The target was a bacterial MIP18 family-like domain-containing protein, with the sequence: MDTVIRNKLAAVLDRVKDPENGMPVSEMGLVAGIKYKDAAHLFEIYFYPAEGAKACCVLLQMNAYSTMEKLIKEEMGKEFPYDKVIFKTA

The starting binder was a nanobody, with the sequence: QVQLQESGGGLVQAGGSLRLSCAASGNIFLIAVLGWYRQAPGKEREFVAAISFSGRANYADSVKGRFTISRDNAKNTVYLQMNSLKPEDTAVYYCASGYEYYWGQGTQVTVSS

Predicted structure:
Amino acid sequence: MDTVIRNKLAAVLDRVKDPENGMPVSEMGLVAGIKYKDAAHLFEIYFYPAEGAKACCVLLQMNAYSTMEKLIKEEMGKEFPYDKVIFKTA
Amino acid sequence: QVQLQESGGGLVQAGGSLRLSCAASGNIFLIAVLGWYRQAPGKEREFVAAISFSGRANYADSVKGRFTISRDNAKNTVYLQMNSLKPEDTAVYYCASGYEYYWGQGTQVTVSS
Repeated sequence: MDTVIRNKLAAVLDRVKDPENGMPVSEMGLVAGIKYKDAAHLFEIYFYPAEGAKACCVLLQMNAYSTMEKLIKEEMGKEFPYDKVIFKTA
Repeated sequence: QVQLQESGGGLVQAGGSLRLSCAASGNIFLIAVLGWYRQAPGKEREFVAAISFSGRANYADSVKGRFTISRDNAKNTVYLQMNSLKPEDTAVYYCASGYEYYWGQGTQVTVSS
């Protein structure tokens, strides 16, 4: 993955934060990885499965997935306005 | 599927140093929190260190000042530099992604007195 794209992704993951506790997505352990499909102009963002989530933040993690997806998608659209974003389970 | 492979373990004298590596494989740009855990014989697996994609690190109190976690995002690789090793650091060291979601197979570290 290109260095410019990696830096933009890092910036997105640092500034998207859990609205309850302010923790950046980059520190939450929520996102496993990202694949980019060049031909489709598509980012696939992979989350860890909800099962096995760490107990300290279970309620937030269970309720926050759709919220975090929305926030990540919004910030990705600012950095990558011509690419699509979908979410998958790792 | 993410697969984690540790390397760099071995036998070292007390006061010595080792550097562990953990490489992730798969067709994925790995952006998870990566970490190291360890398990000594007859004990529960315990947290050692973790590092976020942006480079923020956290350590167990027992290793602060002696161990340093780092990562190379281009290589999907996390490192643990272990200095001032003690016999109490003897354990199998496991690489983990997403804190405790996925585990490597482990690498043995043995610190002799």

Residues are numbered sequentially along each chain, without an antibody numbering scheme. The site on the target comprised a helical face around Arg6, Leu9 and Leu13, a strand running through Ala32, Gly33 and Ile34, and loops bearing Glu27, Tyr48 and Lys54. The binder's CDR1 lay along the strand, CDR2 reached the helix and Glu27, and CDR3 gathered around Tyr48. All structures and outcomes described here were computed, and none was tested experimentally. Each round was compared with the incumbent, the best design up to that point.

Round 1 introduced p.Ser97Tyr in CDR3, where the serine had hydrogen-bonded to target Tyr48. Owing to this substitution, the complex was predicted to weaken. The variant had no reliable docked position and was set aside. An aromatic ring was probably too bulky for a place where a short hydroxyl side chain had fitted.

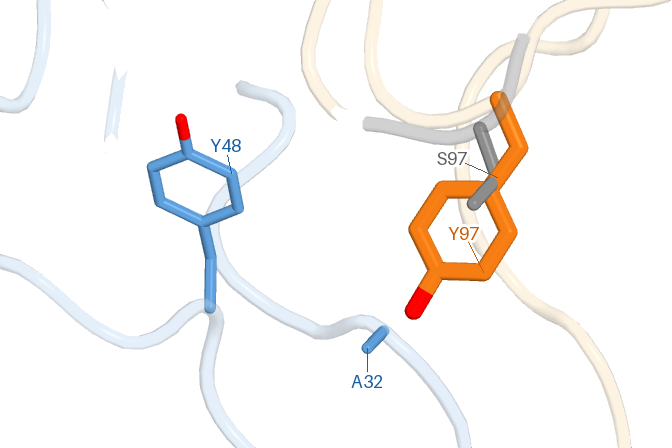
The site of p.Ser97Tyr beside target Ala32 and Tyr48, with the old side chain gray, the new one orange and target residues blue. These views use one predicted model apiece and draw its polar contacts as dashes; the text goes by what most predictions agree on, which may be fewer bonds.

Round 2 tested p.Glu100Gly, removing a CDR3 salt bridge to target Lys54. Predicted affinity stayed about level, and the incumbent remained. The glycine made no lasting contact, while binder Val33 and Tyr99 lost their hold on the target's Glu27 loop. The salt bridge seemed to be worth little, perhaps because water competes well for exposed charges.

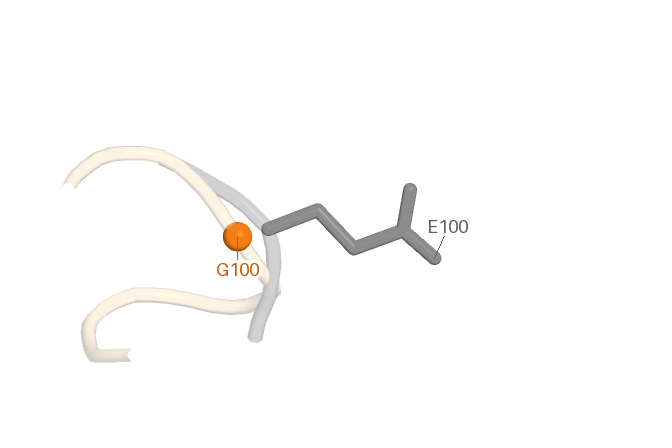
The site of p.Glu100Gly, with the old binder laid onto the new pose and no target residue near enough to draw.

Round 3 brought p.Arg56Ser to CDR2, where the arginine had lain against target Glu27 and formed a salt bridge with it. Carrying the serine, the modelled complex appeared about as stable as the incumbent, which stayed. Ser56 had no persistent partner, and binder Tyr99 left target Gly29. This charge pair also looked dispensable.

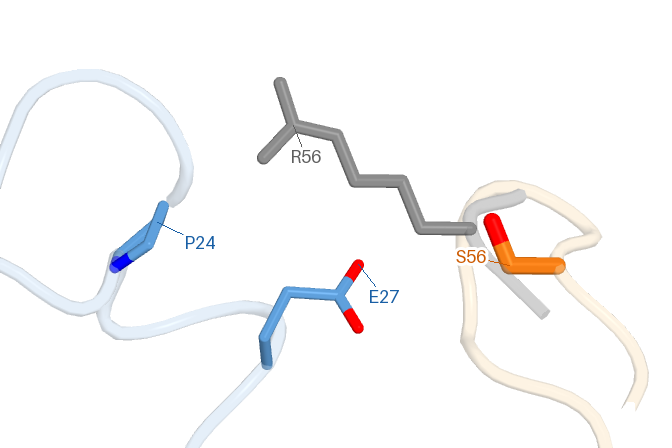
The site of p.Arg56Ser near target Pro24 and Glu27.

Round 4 made p.Tyr102Phe in CDR3. The tyrosine had rested on target Tyr48 and hydrogen-bonded to the backbone of Ala90. The variant showed essentially unchanged predicted binding and was not adopted. Phenylalanine kept the contact with Tyr48 but had no hydroxyl for Ala90, suggesting that this hydrogen bond added little.

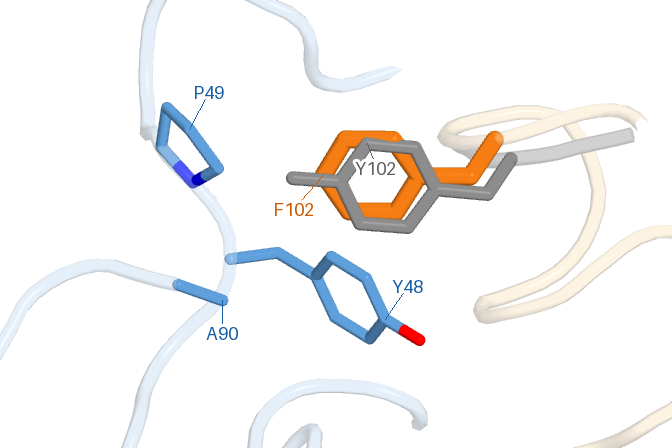
The site of p.Tyr102Phe near target Tyr48, Pro49 and Ala90.

Round 5 examined p.Ile31Gly in CDR1. The isoleucine had nestled among target Leu13, Val31, Gly33 and Ile34, with a backbone hydrogen bond to Ala32. Predicted binding after the substitution was reduced, so the isoleucine stayed. No dependable pose emerged. Glycine presumably left a hydrophobic hollow empty and made the paired backbone more flexible.

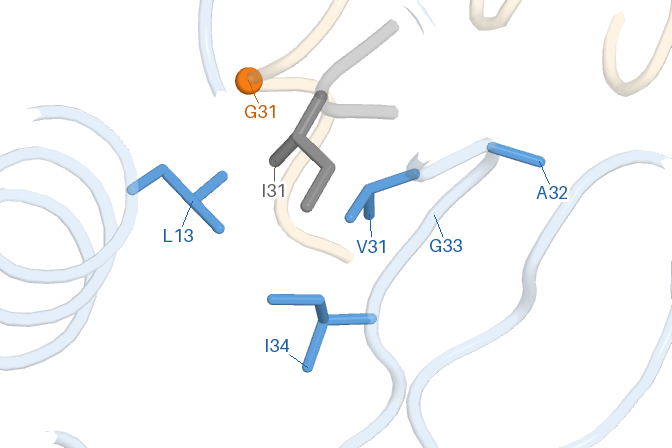
The site of p.Ile31Gly among target Leu13, Val31, Ala32, Gly33 and Ile34.

Round 6 combined p.Phe29Glu, p.Val33Ser and p.Gly98Ser. In CDR1, Phe29 had covered target Met1, Arg6 and Leu9 and paired its backbone with Ile34, while Val33 had touched Glu27. The backbone of Gly98, in CDR3, had bonded to target Tyr48. With these substitutions the complex was predicted to weaken, and they were discarded. Its arrangement was uncertain. Placing a charge against Leu9 may have been costly, but the three effects could not be separated.

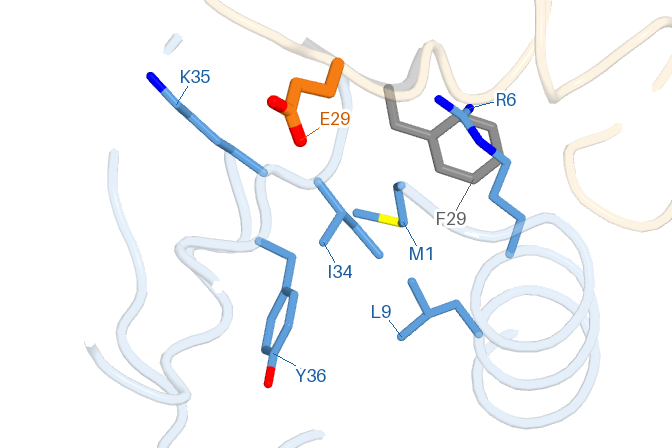
The site of p.Phe29Glu near target Met1, Arg6, Leu9, Ile34 and Tyr36.

Round 7 placed p.Ala32Arg in CDR1. The binder's alanine had paired backbones with the target's own Ala32 and touched both that residue and Tyr48. Computed affinity went down, and the incumbent was retained. The variant could not be placed with confidence. A long, charged side chain probably found too little room in this largely nonpolar part of the interface.

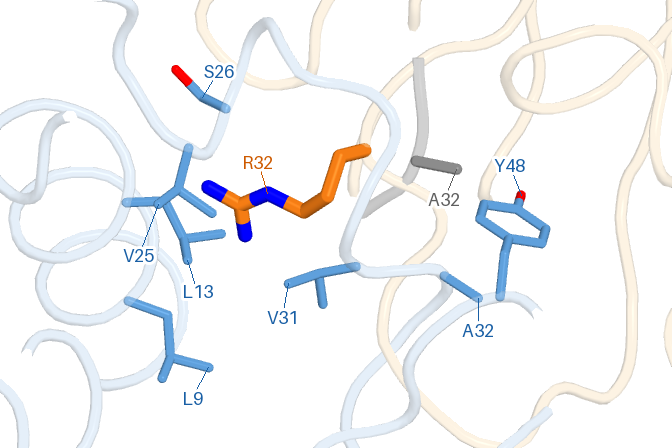
The site of p.Ala32Arg, laid onto the earlier pose, near target Leu9, Leu13, Val31, Ala32 and Tyr48.

Round 8 tried p.Ser54Thr in CDR2, where the serine had only grazed target Asp14. With threonine, the modelled complex appeared roughly as stable as the incumbent, and the serine was kept. Thr54 settled against Asp14, but this modest extra contact apparently counted for little.

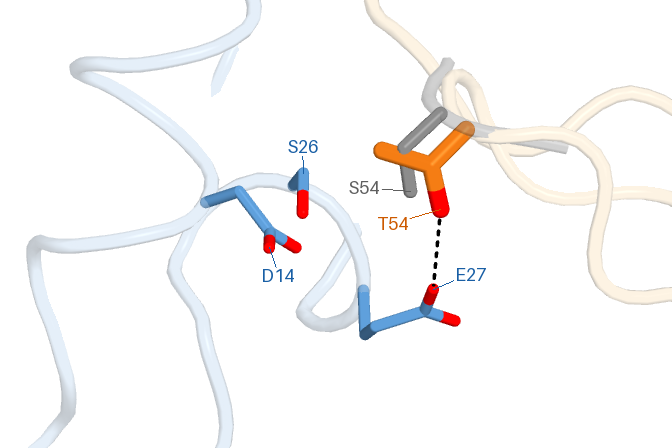
The site of p.Ser54Thr near target Asp14, Ser26 and Glu27.

Round 9 introduced p.Gly98His at the CDR3 glycine whose backbone had bonded to target Tyr48. The variant showed poorer predicted binding and was dropped. It yielded no trustworthy pose. Glycine permits close approach and unusual backbone angles, and a side chain here may have denied the loop either one.

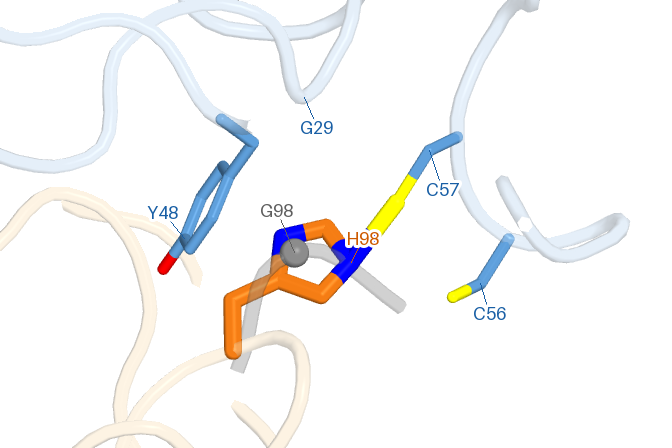
The site of p.Gly98His near target Gly29, Tyr48, Cys56 and Cys57.

Round 10 made p.Leu30Val in CDR1, where the leucine had brushed target Ala32 and Gly33. Predicted binding after the substitution was improved, and the variant became the incumbent. Valine touched the same residues just as lightly. Binder Ile28 gained contact with target Ile34, while binder Val33, Arg56 and Tyr99 each lost an interaction with Glu27. The small, branched side chain may have helped CDR1 lie along the target strand, though the contacts gave no clear explanation.

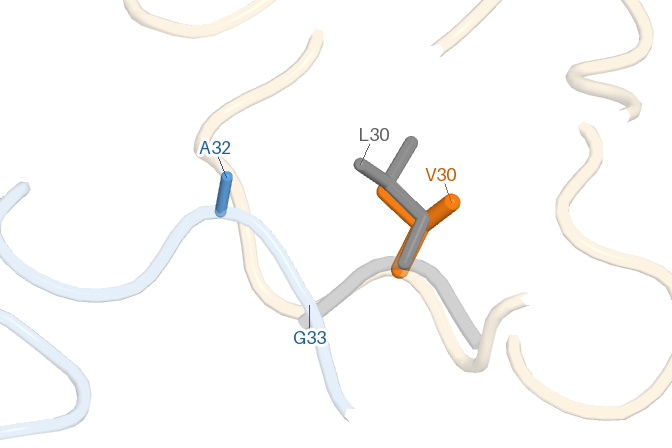
The site of p.Leu30Val beside target Ala32 and Gly33.

Round 11 joined p.Ile31Leu, p.Ser54Gly and p.Ser97Thr. Binder Ile31 had occupied the hollow by target Leu13 and Val31, Ser54 had by now formed a hydrogen bond to Glu27, and Ser97 had bonded to Tyr48. Owing to the three together, the complex was predicted to weaken greatly, and the incumbent stood. No reliable pose was found. Even conservative changes of shape may have disturbed close fits, although no single substitution could be blamed.

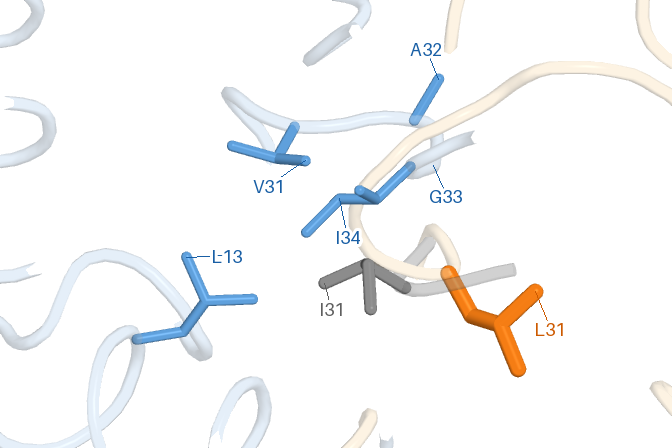
The site of p.Ile31Leu, laid onto the earlier pose, among target Leu13, Val31, Ala32, Gly33 and Ile34.

Round 12 combined p.Gly26His, p.Ile31Asp and p.Ser97Gly. Gly26, in CDR1, had lightly touched target Lys35, while Ile31 and Ser97 had made the contacts just described. Computed affinity fell, and none of the three was kept. The binder's placement was again unresolved. A carboxylate in a hydrophobic hollow and the loss of the hydroxyl facing target Tyr48 were both plausible causes.

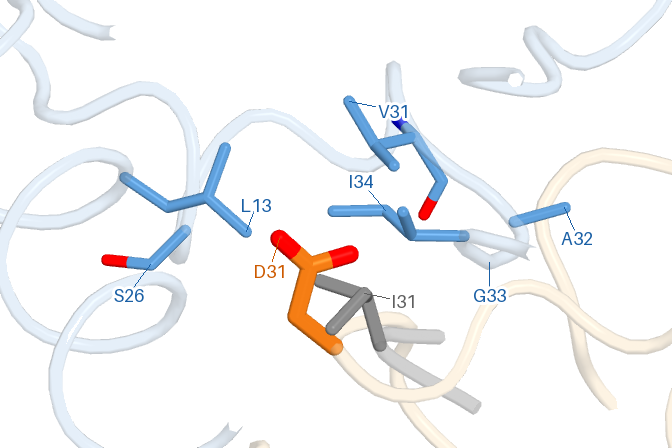
The site of p.Ile31Asp, laid onto the earlier pose, near target Leu13, Ser26, Val31 and Ile34.

Round 13 tested p.Val33Ile in CDR1, where the valine no longer had a steady target partner. Carrying isoleucine, the modelled complex appeared more stable than the incumbent and replaced it. Ile33 reached target Gly29, so the extra carbon probably closed a small gap against that loop.

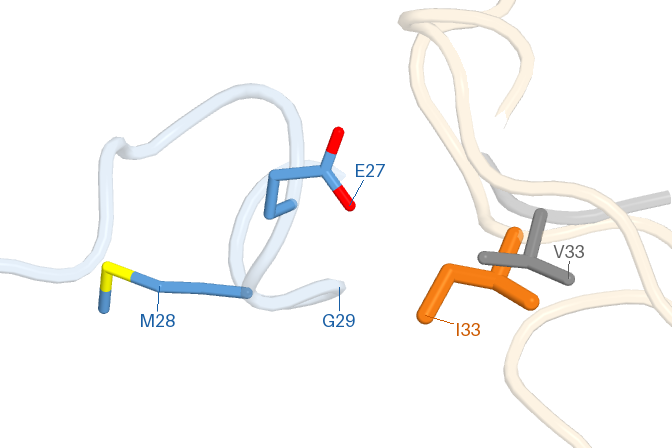
The site of p.Val33Ile beside target Glu27, Met28 and Gly29.

Round 14 introduced p.Ile28Phe in CDR1. The isoleucine had lain across target Gly33, Ile34 and Lys35. The variant showed poorer predicted binding and was set aside. Phenylalanine kept those partners and added target Ala32, so the contacts did not account for the decline.

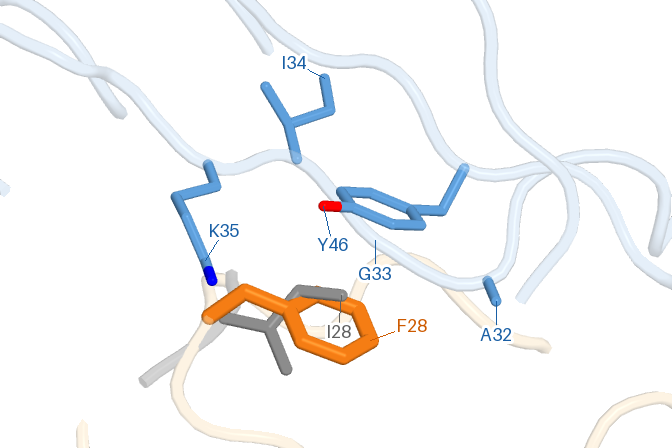
The site of p.Ile28Phe near target Ala32, Gly33, Ile34, Lys35 and Tyr46.

Round 15 made p.Val30Ile, at the valine that skimmed target Ala32 and Gly33. Binding after this substitution was predicted to be reduced, and valine remained. Isoleucine made the same faint contacts, but binder Ile33 lost target Gly29. Since valine had also outperformed leucine, a larger side chain here may have displaced the rest of CDR1.

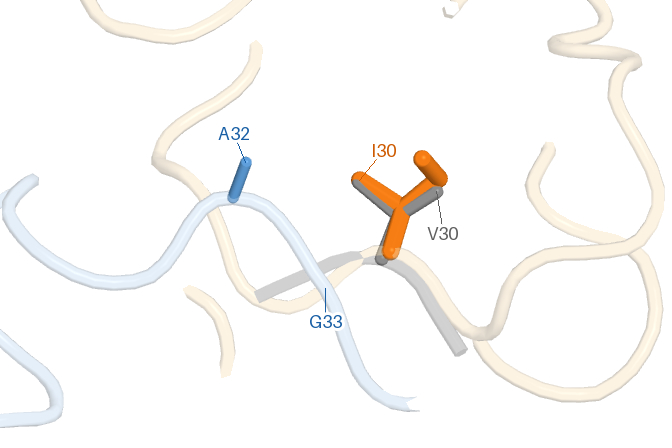
The site of p.Val30Ile beside target Ala32 and Gly33.

Round 16 returned to p.Ser54Thr, now with the serine hydrogen-bonded to target Glu27. Owing to the threonine, the complex was predicted to weaken, and the incumbent held. Thr54 only skirted target Ser26 and Glu27, and binder Ile31 lost contact with target Ile34. Unlike in round 8, the substitution removed a hydrogen bond, which may explain the different result.

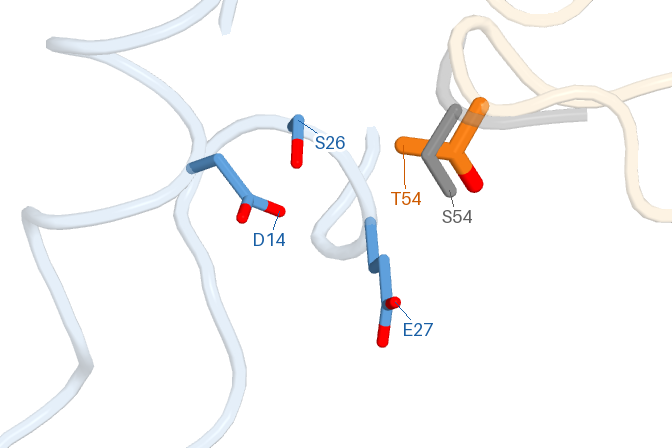
The site of p.Ser54Thr near target Asp14, Ser26 and Glu27.

Round 17 combined p.Ile28Phe, p.Ala32Val and p.Ser54Thr. Binder Ile28 had covered target Gly33 to Lys35, binder Ala32 had touched Tyr48 and paired with target Ala32, and Ser54 had bonded to Glu27. Predicted affinity rose sharply, and all three entered the new incumbent.

The pose shifted. Phe28 extended to target Tyr46, Val32 kept its backbone bond while resting on Ser26 and Val31, and Thr54 lay against Ala10 and Asp14, hydrogen-bonding to the latter. Binder Phe29 exchanged target Met1 for Asp2, Ile5 and Tyr36, while Ile31 left Leu13 and Val31. Two of these substitutions had been unfavorable singly, so the new seating may have let them fit. Val32 was never tried alone, and the gain could be credited only to the set.

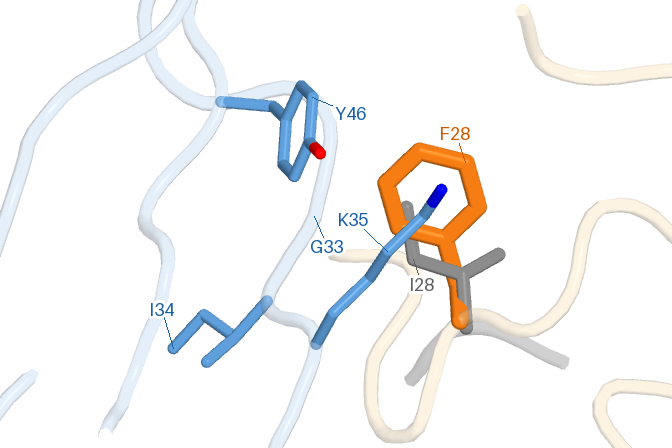
The site of p.Ile28Phe near target Gly33, Ile34, Lys35 and Tyr46.

Round 18 revisited p.Glu100Gly, the glutamate now lacking any steady target contact. Carrying glycine, the modelled complex appeared more stable than the incumbent and succeeded it. The backbone of Gly100 hydrogen-bonded to target Lys54, binder Tyr99 gained Cys56, and Tyr101 gained Lys54. With no salt bridge left to lose, unlike in round 2, removing the side chain probably just let CDR3 draw closer.

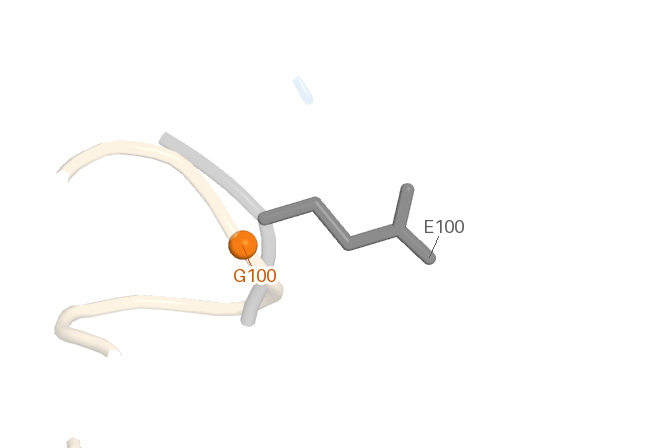
The site of p.Glu100Gly, with no target residue near enough to draw.

Round 19 tested p.Tyr101Gln in CDR3. The tyrosine had spread over target Tyr48, Pro49, Gly52 and Lys54 and bonded to the backbone of Pro49. The variant showed about the same predicted binding, so tyrosine was retained. Glutamine touched only Tyr48, suggesting that the ring's other contacts contributed little.

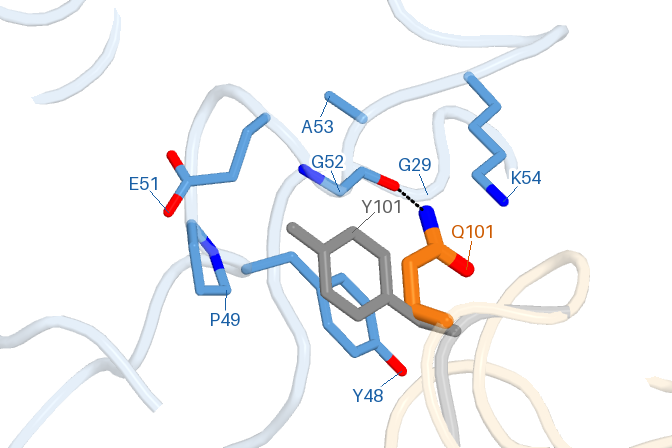
The site of p.Tyr101Gln near target Tyr48, Pro49, Gly52 and Lys54.

The best design overall came from round 18 and carried p.Ile28Phe, p.Leu30Val, p.Ala32Val, p.Val33Ile, p.Ser54Thr and p.Glu100Gly. It was predicted to bind far better than the starting nanobody, with a confidently modelled interface. Its sequence was: QVQLQESGGGLVQAGGSLRLSCAASGNFFVIVILGWYRQAPGKEREFVAAISFTGRANYADSVKGRFTISRDNAKNTVYLQMNSLKPEDTAVYYCASGYGYYWGQGTQVTVSS

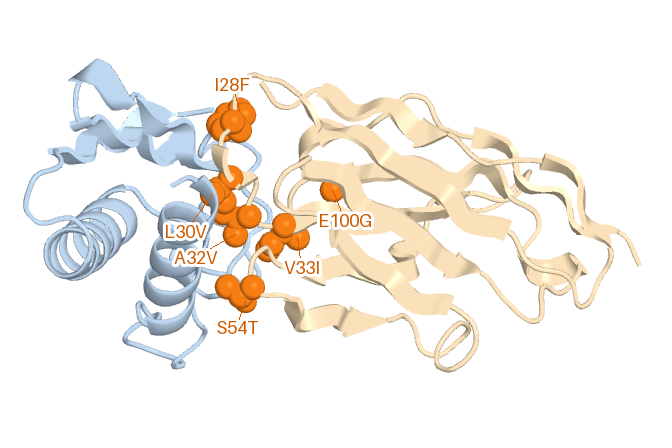
The whole final complex, with the target pale blue, the binder pale orange and the side chains that differ from the start as orange spheres.

The predictions favored a hydrophobic CDR1 whose backbone paired with target Ala32 and Ile34. Binder Phe29 covered the helix around target Leu9, with a compact valine at binder position 30 and isoleucine at 33. Phe28, Val32 and Thr54 were favored as a set, reaching target Tyr46, Val31 and Asp14 respectively. In CDR3, the preference was for small residues, with Ser97 and Gly98 bonding to target Tyr48 and, in the shifted pose, Gly100 bonding to Lys54. The salt bridges, the Tyr102 hydroxyl and the Tyr101 ring each mattered little when tested.

The changes to avoid were bulk at binder positions 97 and 98, a long charged side chain at 32, and anything larger than valine at 30. Every variant that replaced Ile31 also fared worse, although all preceded the shift in pose. Overall, the predictions favored a close fit along the target's strand and around Tyr48 more than charge pairing.